Designing a minibinder for a bacterial DUF2442 protein

The target is a bacterial protein containing a DUF2442 domain. Its sequence is: MTTLQTEIQIAKAQNVTVTDDSLTVDLTDGRTISVPLAWYPRLVHSTPQERNNWRLIGNGEGIHWPDLDEDLSVEGLLLGRPSGESQRSFQRWLDERAQRSKQS

The starting design, a 92-residue minibinder, is: GITLKELAKKLAEKLKDNYKDYRVPPDGLDWLIFLDKPDGSYHKIRLFKEGDGVAVRVNKNGDLITTVLIEEKDSEKLLEQAEEVAKEAIAQ

In silico complex, binder last:
């Protein structure tokens, strides 16, 4: 068996689709992965406009939602890692968000 | 002691000036720093616990540059050593 020294392809996102139930990421190598949206509570508590306002970071190794101050690692997504945010941190984010909507 | 999150954010602040953009995402228990340049090149730094220490892994455009284990309990010295590792790796 010859060890093939092809550069191990780092998983990179090229497109992101968020629905009410799922986060779907199209990868540059042709794969598509879909995970439950519930893994990422900030995305669950976002508007469609906020969910659609994503951008790539690290040349697609990460995804950032500016409106939510949320970041994801594509490698972590592929390894089945949901949000590690503590309930206290998430509640603080919810509280800050509620204050902003009172002053529309 | 300093958490990995706090360490990653402080380290990113020390490195950000030479980059167009940066973000500090979590990945499980690890913390990442993405440092992006206008030409599309980038560095990724992964901070993770290893035994009693903190490992600093640096990649450039996906390619591994180095992984260094830092066994320092003092928060300020840990940050200084992580910064030294990251800057040396970025310079390669």
């Amino acid at each position: 068996m010859t060890t093939l020294q092809t550069e191990i392809q780092i998983a990179k996102a090229q497109n992101v689709t968020v629905t009410d139930d799922s986060l779907t990421v199209d990868l540059t190598d042709g794969r598509t992965i879909s995970v439950p949206l519930a893994w990422y509570p900030r995305l669950v508590h976002s508007t469609p406009q906020e969910r659609n306002n994503w951008r790539l970071i690290g040349n697609g190794e990460g995804i950032h939602w500016p409106d939510l101050d949320e970041d994801l690692s594509v490698e972590g997504l592929l390894l089945g890692r949901p949000s590690g945010e503590s309930q206290r941190s998430f509640q603080r984010w919810l509280d800050e968000r509620a204050q902003r909507s009172k002053q529309s | 002691g300093i958490t990995l999150k706090e360490l990653a954010k402080k380290l990113a602040e020390k490195l950000k000036d030479n980059y167009k953009d940066y973000r500090v995402p979590p990945d499980g228990l690890d913390w990442l720093i993405f440092l992006d340049k206008p030409d599309g090149s980038y560095h990724k730094i992964r901070l993770f616990k290893e035994g009693d220490g903190v490992a600093v892994r640096v990649n450039k455009n996906g390619d591994l540059i180095t992984t260094v284990l830092i066994e320092e309990k003092d928060s300020e010295k840990l940050l200084e050593q992580a910064e030294e590792v990251a800057k040396e790796a970025i310079a390669q």

The site centers on target strands carrying Arg55, Ile57, Glu61, Gly62, His64, Asp69, Asp71, Leu72 and Ser73. Around them lie helical Glu75 and loop residues including Gly58, Asn59, Arg81 and Gly84. The binder meets this surface with three strands. Every structure and binding outcome here comes from computation, not from an assay. Substitutions are always in the binder, each round building on the current lead.

Round 1. Grafting Asp21 to Glu, Pro26 to Arg and Gln81 to Leu onto the starting design improves its predicted grip. On strand 1, Glu21 keeps the salt bridge to target Arg55. Pro26 only grazed target Ser73, whereas Arg26 lies against target Gly84 and hydrogen-bonds to its backbone. Leu81, in helix 2, makes no lasting contact. The individual contributions are unresolved, and all three carry forward in the new lead.

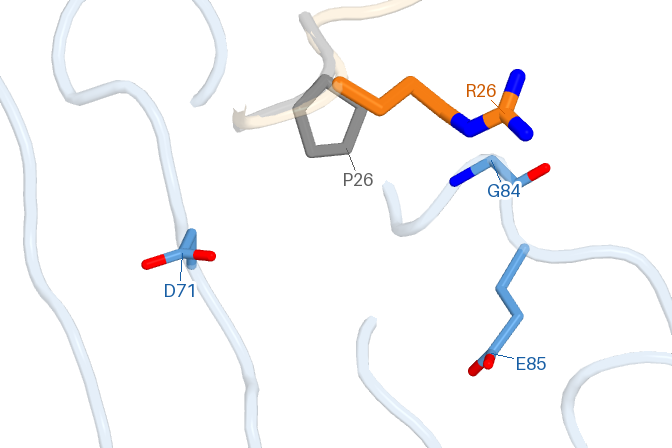
Pro26 to Arg near target Asp71, Gly84 and Glu85, with the old side chain gray, the new one orange and target residues blue. Only one of the repeated predictions is pictured each time, with dashes for its possible hydrogen bonds; only those that persist from model to model count as bonds in the text.

Round 2. The predicted effect of Glu21 to Gln, Arg26 to Lys and Phe34 to Gln is severely detrimental. No reliable pose emerges, so new contacts cannot be read. The substitutions remove the charge facing target Arg55, shorten the side chain reaching Gly84, and take strand 2's aromatic ring off target Ile57, Gly58, Glu61 and Gly62. Any could matter.

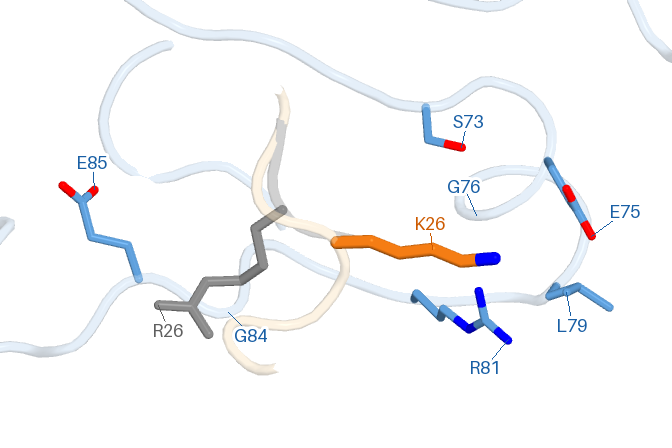
Arg26 to Lys, overlaid on the earlier pose, near target Arg81, Gly84 and Glu85.

Round 3. As far as predicted binding goes, Arg46 to Lys is detrimental. This strand 3 position loses its salt bridge to target Glu75 but stays near the like charge of target Arg81. Binder Asp27 also loses its hydrogen bond to target Ser73. Arginine's longer, forked side chain probably reaches the glutamate more easily.

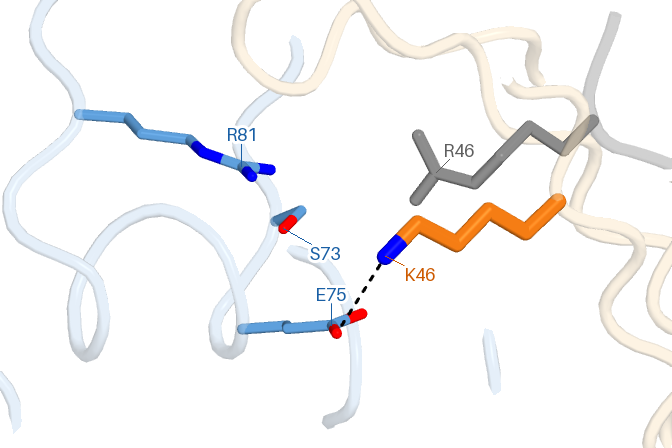
Arg46 to Lys beside target Ser73, Glu75 and Arg81.

Round 4. Put simply, Asp27 to Pro is expected to make the binder stick far less tightly. On strand 1, the aspartate hydrogen-bonds to target Ser73 and pairs with Arg81, while proline only brushes them. The pose shifts, and binder Lys44 loses its salt bridge to target Glu75. Those polar links apparently outweigh the aspartate's unfavorable closeness to Glu75.

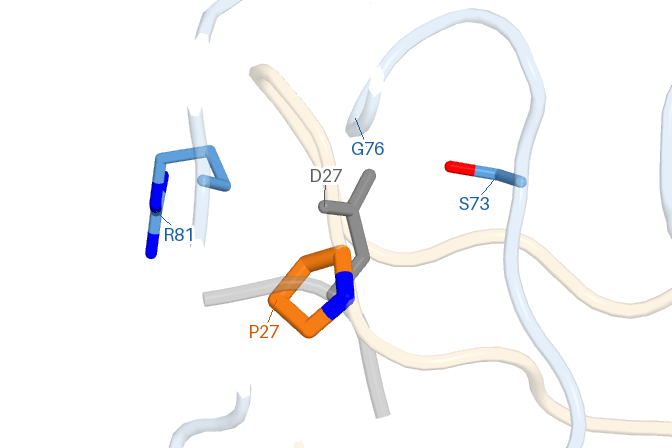
Asp27 to Pro beside target Ser73, Gly76 and Arg81.

Round 5. Arg26 to Trp yields a much looser predicted binder than the current lead. Tryptophan gives up the hold on target Gly84 and finds no stable partner. Neighboring binder Asp27 loses its Ser73 hydrogen bond and some packing, though it gains a backbone hydrogen bond with target Arg81. The bulky ring may unsettle this end of the strand.

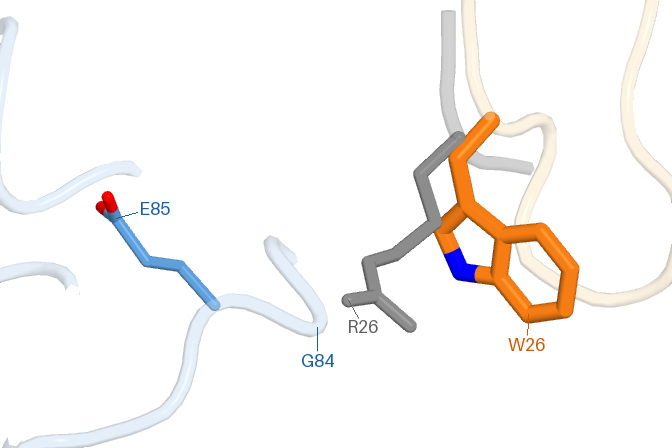
Arg26 to Trp near target Gly84 and Glu85.

Round 6. Grafting Phe34 to Leu onto the current lead loosens its modelled grip. Leucine still rests on target Ile57, Gly58 and Glu61 but misses Gly62. Glycines leave backbone exposed, and a flat ring probably covers that surface better than a smaller, branched side chain.

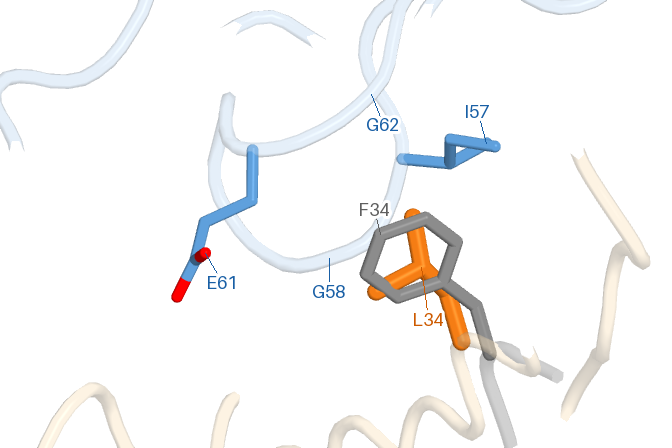
Phe34 to Leu against target Ile57, Gly58, Glu61 and Gly62.

Round 7. The computed effect of Arg26 to His, Gly40 to Ile and Tyr42 to Phe is strongly detrimental. His26 keeps the hydrogen bond to target Gly84. On strand 3, Ile40 loses glycine's faint contact with target Asn59, and Phe42, lacking a hydroxyl, loses the Glu61 hydrogen bond along with the Asn59 packing. The pose shifts, and binder Asp36 lets go of the target's Gly58 backbone. No one substitution can be blamed.

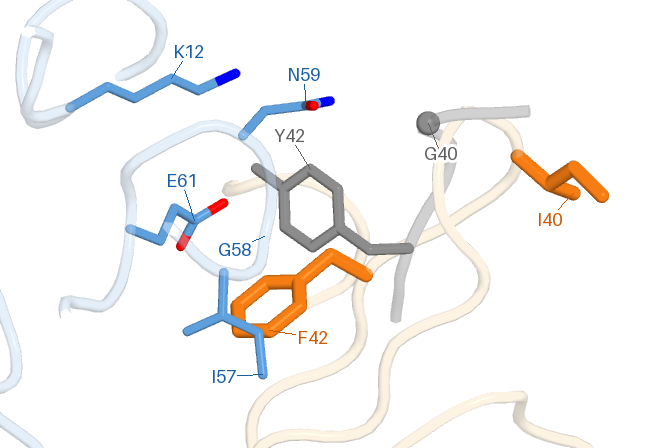
Tyr42 to Phe and Gly40 to Ile near target Gly58, Asn59 and Glu61.

Round 8. For predicted binding, Arg26 to Lys, Leu32 to Ser and Phe34 to Tyr are together highly detrimental. The binder docks differently, with Lys26 off target Gly84. On strand 2, Ser32 trades a faint contact with target Ser73 for a hydrogen bond to Asp69, which Tyr34 also bonds after moving from the Ile57 patch to His64. These new bonds apparently cannot replace the original fit.

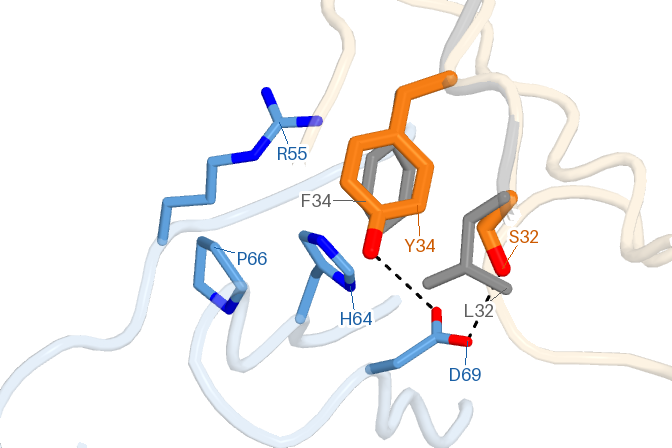
Phe34 to Tyr and Leu32 to Ser near target His64 and Asp69, with the old binder overlaid on the new pose.

Round 9. In short, Arg23 to Leu makes the binder stick far less tightly in the prediction. Leucine preserves this strand 1 position's packing against target Ile57, His64 and Asp71, but cannot form arginine's salt bridges to Asp69 and Asp71. Charge therefore seems to be what this acidic pair needs.

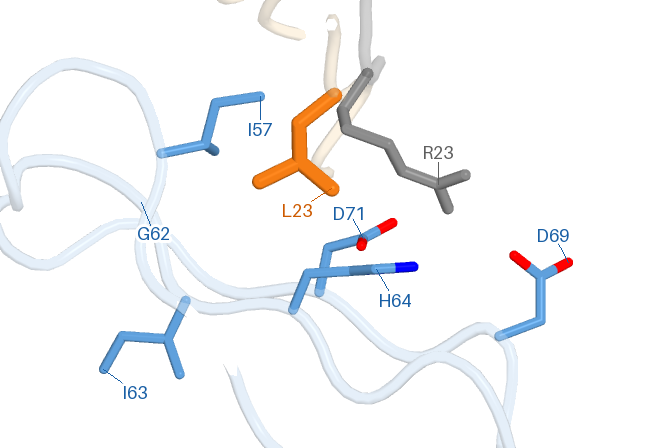
Arg23 to Leu among target Ile57, His64, Asp69 and Asp71.

Round 10. With Gly28 to Asp, the design is a far looser predicted binder than the current lead. The loop glycine only skims target Arg81, and aspartate makes no lasting contact in what becomes a different pose. The contacts do not explain the loss, though the loop may need glycine's backbone freedom.

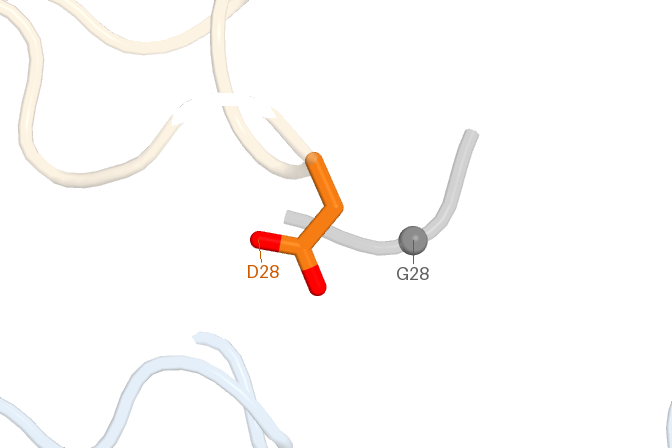
Gly28 to Asp, with the old binder overlaid on the new pose and no target residue close enough to draw.

Round 11. Grafting Pro25 to Val onto the current lead improves its predicted grip. Proline rests on target Asp71 alone, whereas valine also reaches Leu72 and Ser73. Valine suits strand geometry and probably seats strand 1 more fully along the target. Val25 carries forward in the new lead.

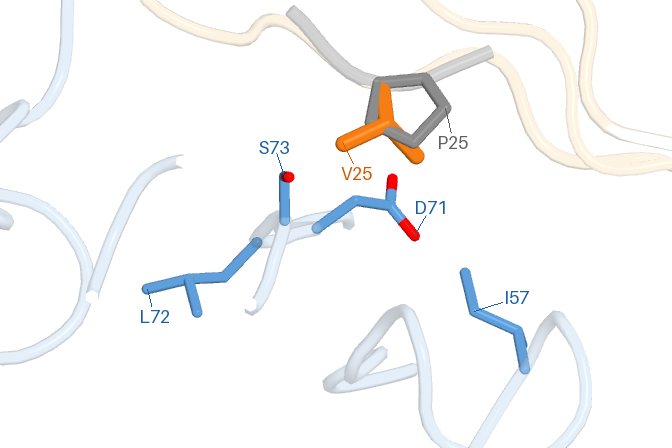
Pro25 to Val beside target Ile57, Asp71, Leu72 and Ser73.

Round 12. The modelled effect of Glu21 to Phe, Arg26 to Gln and Phe34 to Met is heavily detrimental. The binder adopts another pose, losing its links to target Arg55 and Gly84, and Met34 lies on Asp69 instead of the Ile57 patch. With three anchors changed at once, their shares cannot be separated.

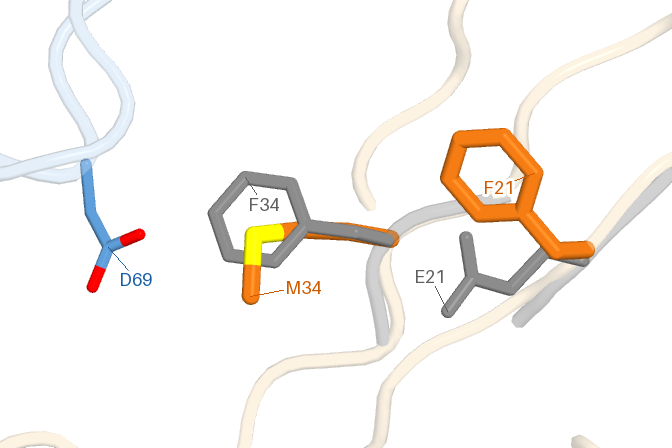
Phe34 to Met and Glu21 to Phe, with target Asp69 drawn and the old binder overlaid on the new pose.

Round 13. As far as computed binding goes, Asp27 to Pro, now alongside Val25, is very detrimental. Proline sits against target Glu75 without the bonds to Ser73 and Arg81. The pose shifts, and binder Arg26 leaves target Gly84. As in round 4, the aspartate appears to hold this strand in place.

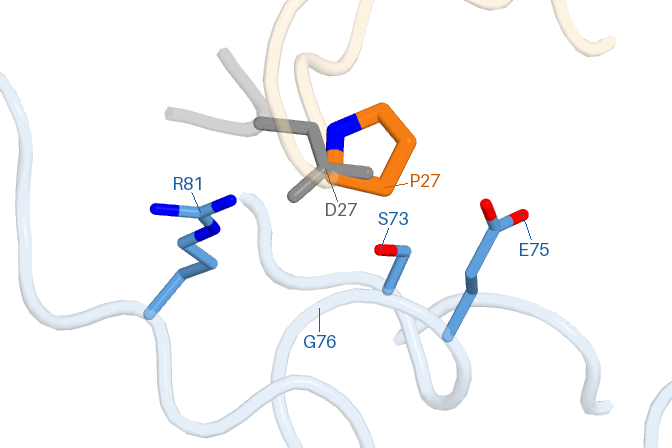
Asp27 to Pro near target Ser73, Glu75, Gly76 and Arg81.

Round 14. Put simply, Arg23 to His, Arg46 to Lys and Leu79 to Phe are predicted to make the binder stick less tightly. His23 still rests on target Ile57 and His64 but loses the His64 hydrogen bond and both aspartate salt bridges. Lys46 hardly reaches target Glu75, and position 79, in helix 2, stays off the interface. Lost charge pairing is a plausible cause.

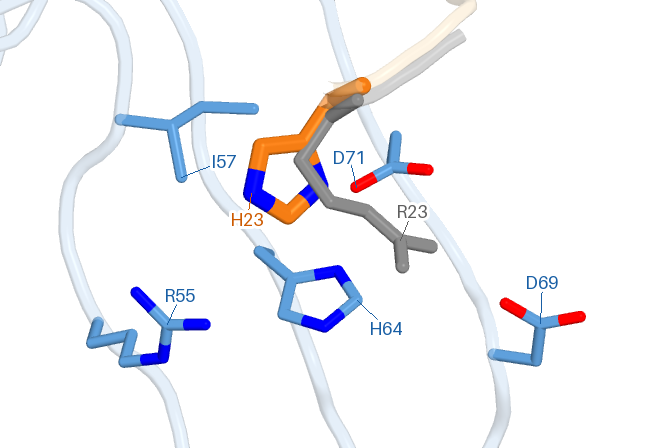
Arg23 to His near target Ile57, His64, Asp69 and Asp71.

Round 15. Combining Arg23 to His, Asp27 to Pro and Arg46 to Lys gives a much looser predicted binder than the current lead. His23 exchanges arginine's salt bridges for a hydrogen bond to target Asp71, and Pro27 loses target Ser73 and Arg81. In the shifted pose, Lys46 does pair with target Glu75, but that apparently cannot offset the losses.

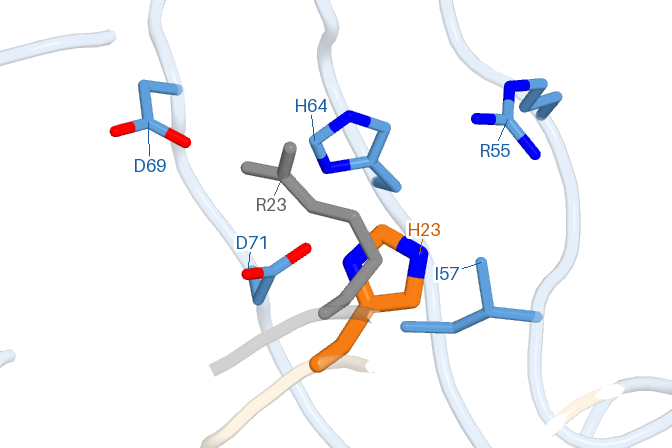
Arg23 to His beside target Arg55, His64, Asp69 and Asp71.

Round 16. Grafting Arg46 to Lys alone onto the current lead loosens its expected grip. The salt bridge to target Glu75 fades to a marginal contact, and binder Asp27 again loses target Ser73. As in round 3, keeping the charge seems insufficient without arginine's reach and shape.

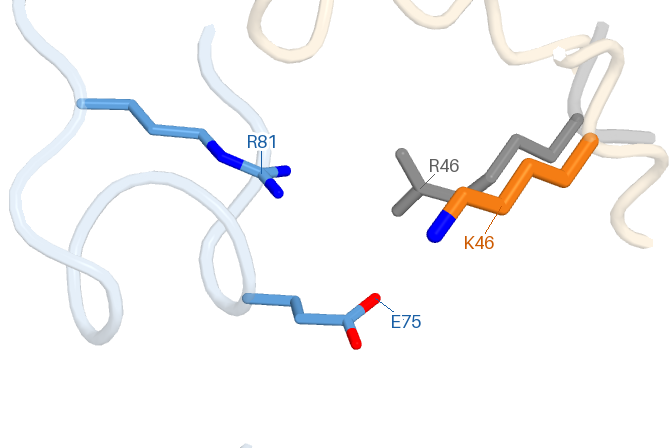
Arg46 to Lys near target Glu75 and Arg81.

Round 17. The predicted effect of Glu21 to Ser, Arg23 to Tyr and Arg26 to Thr is severely detrimental. No dependable pose is found. Strand 1 loses the charges that paired with target Arg55, Asp69 and Asp71, plus the long side chain reaching Gly84, which together may leave it poorly anchored.

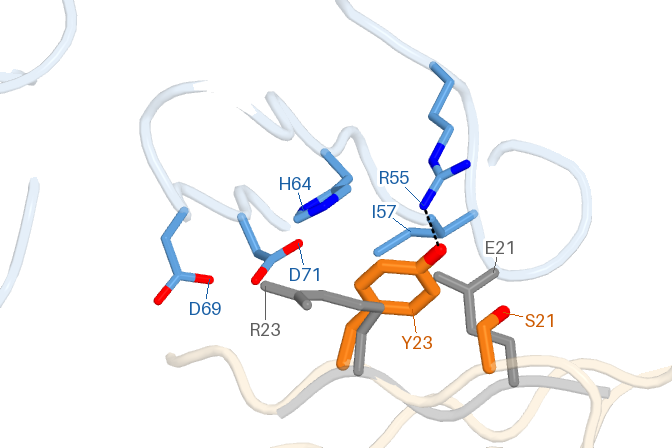
Arg23 to Tyr and Glu21 to Ser near target Arg55, His64, Asp69 and Asp71.

The best design is the round 11 lead, carrying Asp21 to Glu, Pro25 to Val, Pro26 to Arg and Gln81 to Leu. It is predicted to bind far better than the starting design, with a confidently modelled interface. Its sequence is: GITLKELAKKLAEKLKDNYKEYRVVRDGLDWLIFLDKPDGSYHKIRLFKEGDGVAVRVNKNGDLITTVLIEEKDSEKLLELAEEVAKEAIAQ

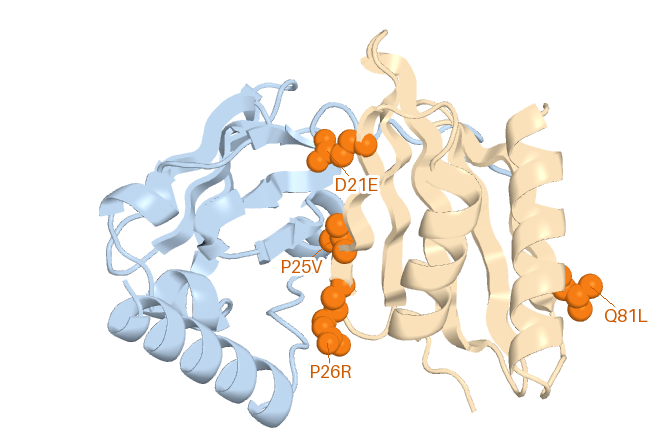
The whole final complex, with the target pale blue, the binder pale orange and side chains that differ from the start as orange spheres.

On binder strand 1, the predictions favor Arg23 against target Asp69 and Asp71, a compact Val25 along target Asp71 to Ser73, Arg26 reaching target Gly84, and Asp27 engaging target Ser73 and Arg81. On strands 2 and 3, they favor Phe34's flat ring over the target's Ile57 patch and Arg46 opposite target Glu75. Binder Glu21, Asp36, Tyr42 and Lys44 add polar links to target Arg55, Gly58, Glu61 and Glu75, though none is tested alone.

The predictions argue against losing the charge at binder position 23, and against tryptophan at 26, proline at 27, aspartate at 28, leucine at 34 and lysine at 46. They favor keeping the charge pairs intact while extending close packing along the target's strand.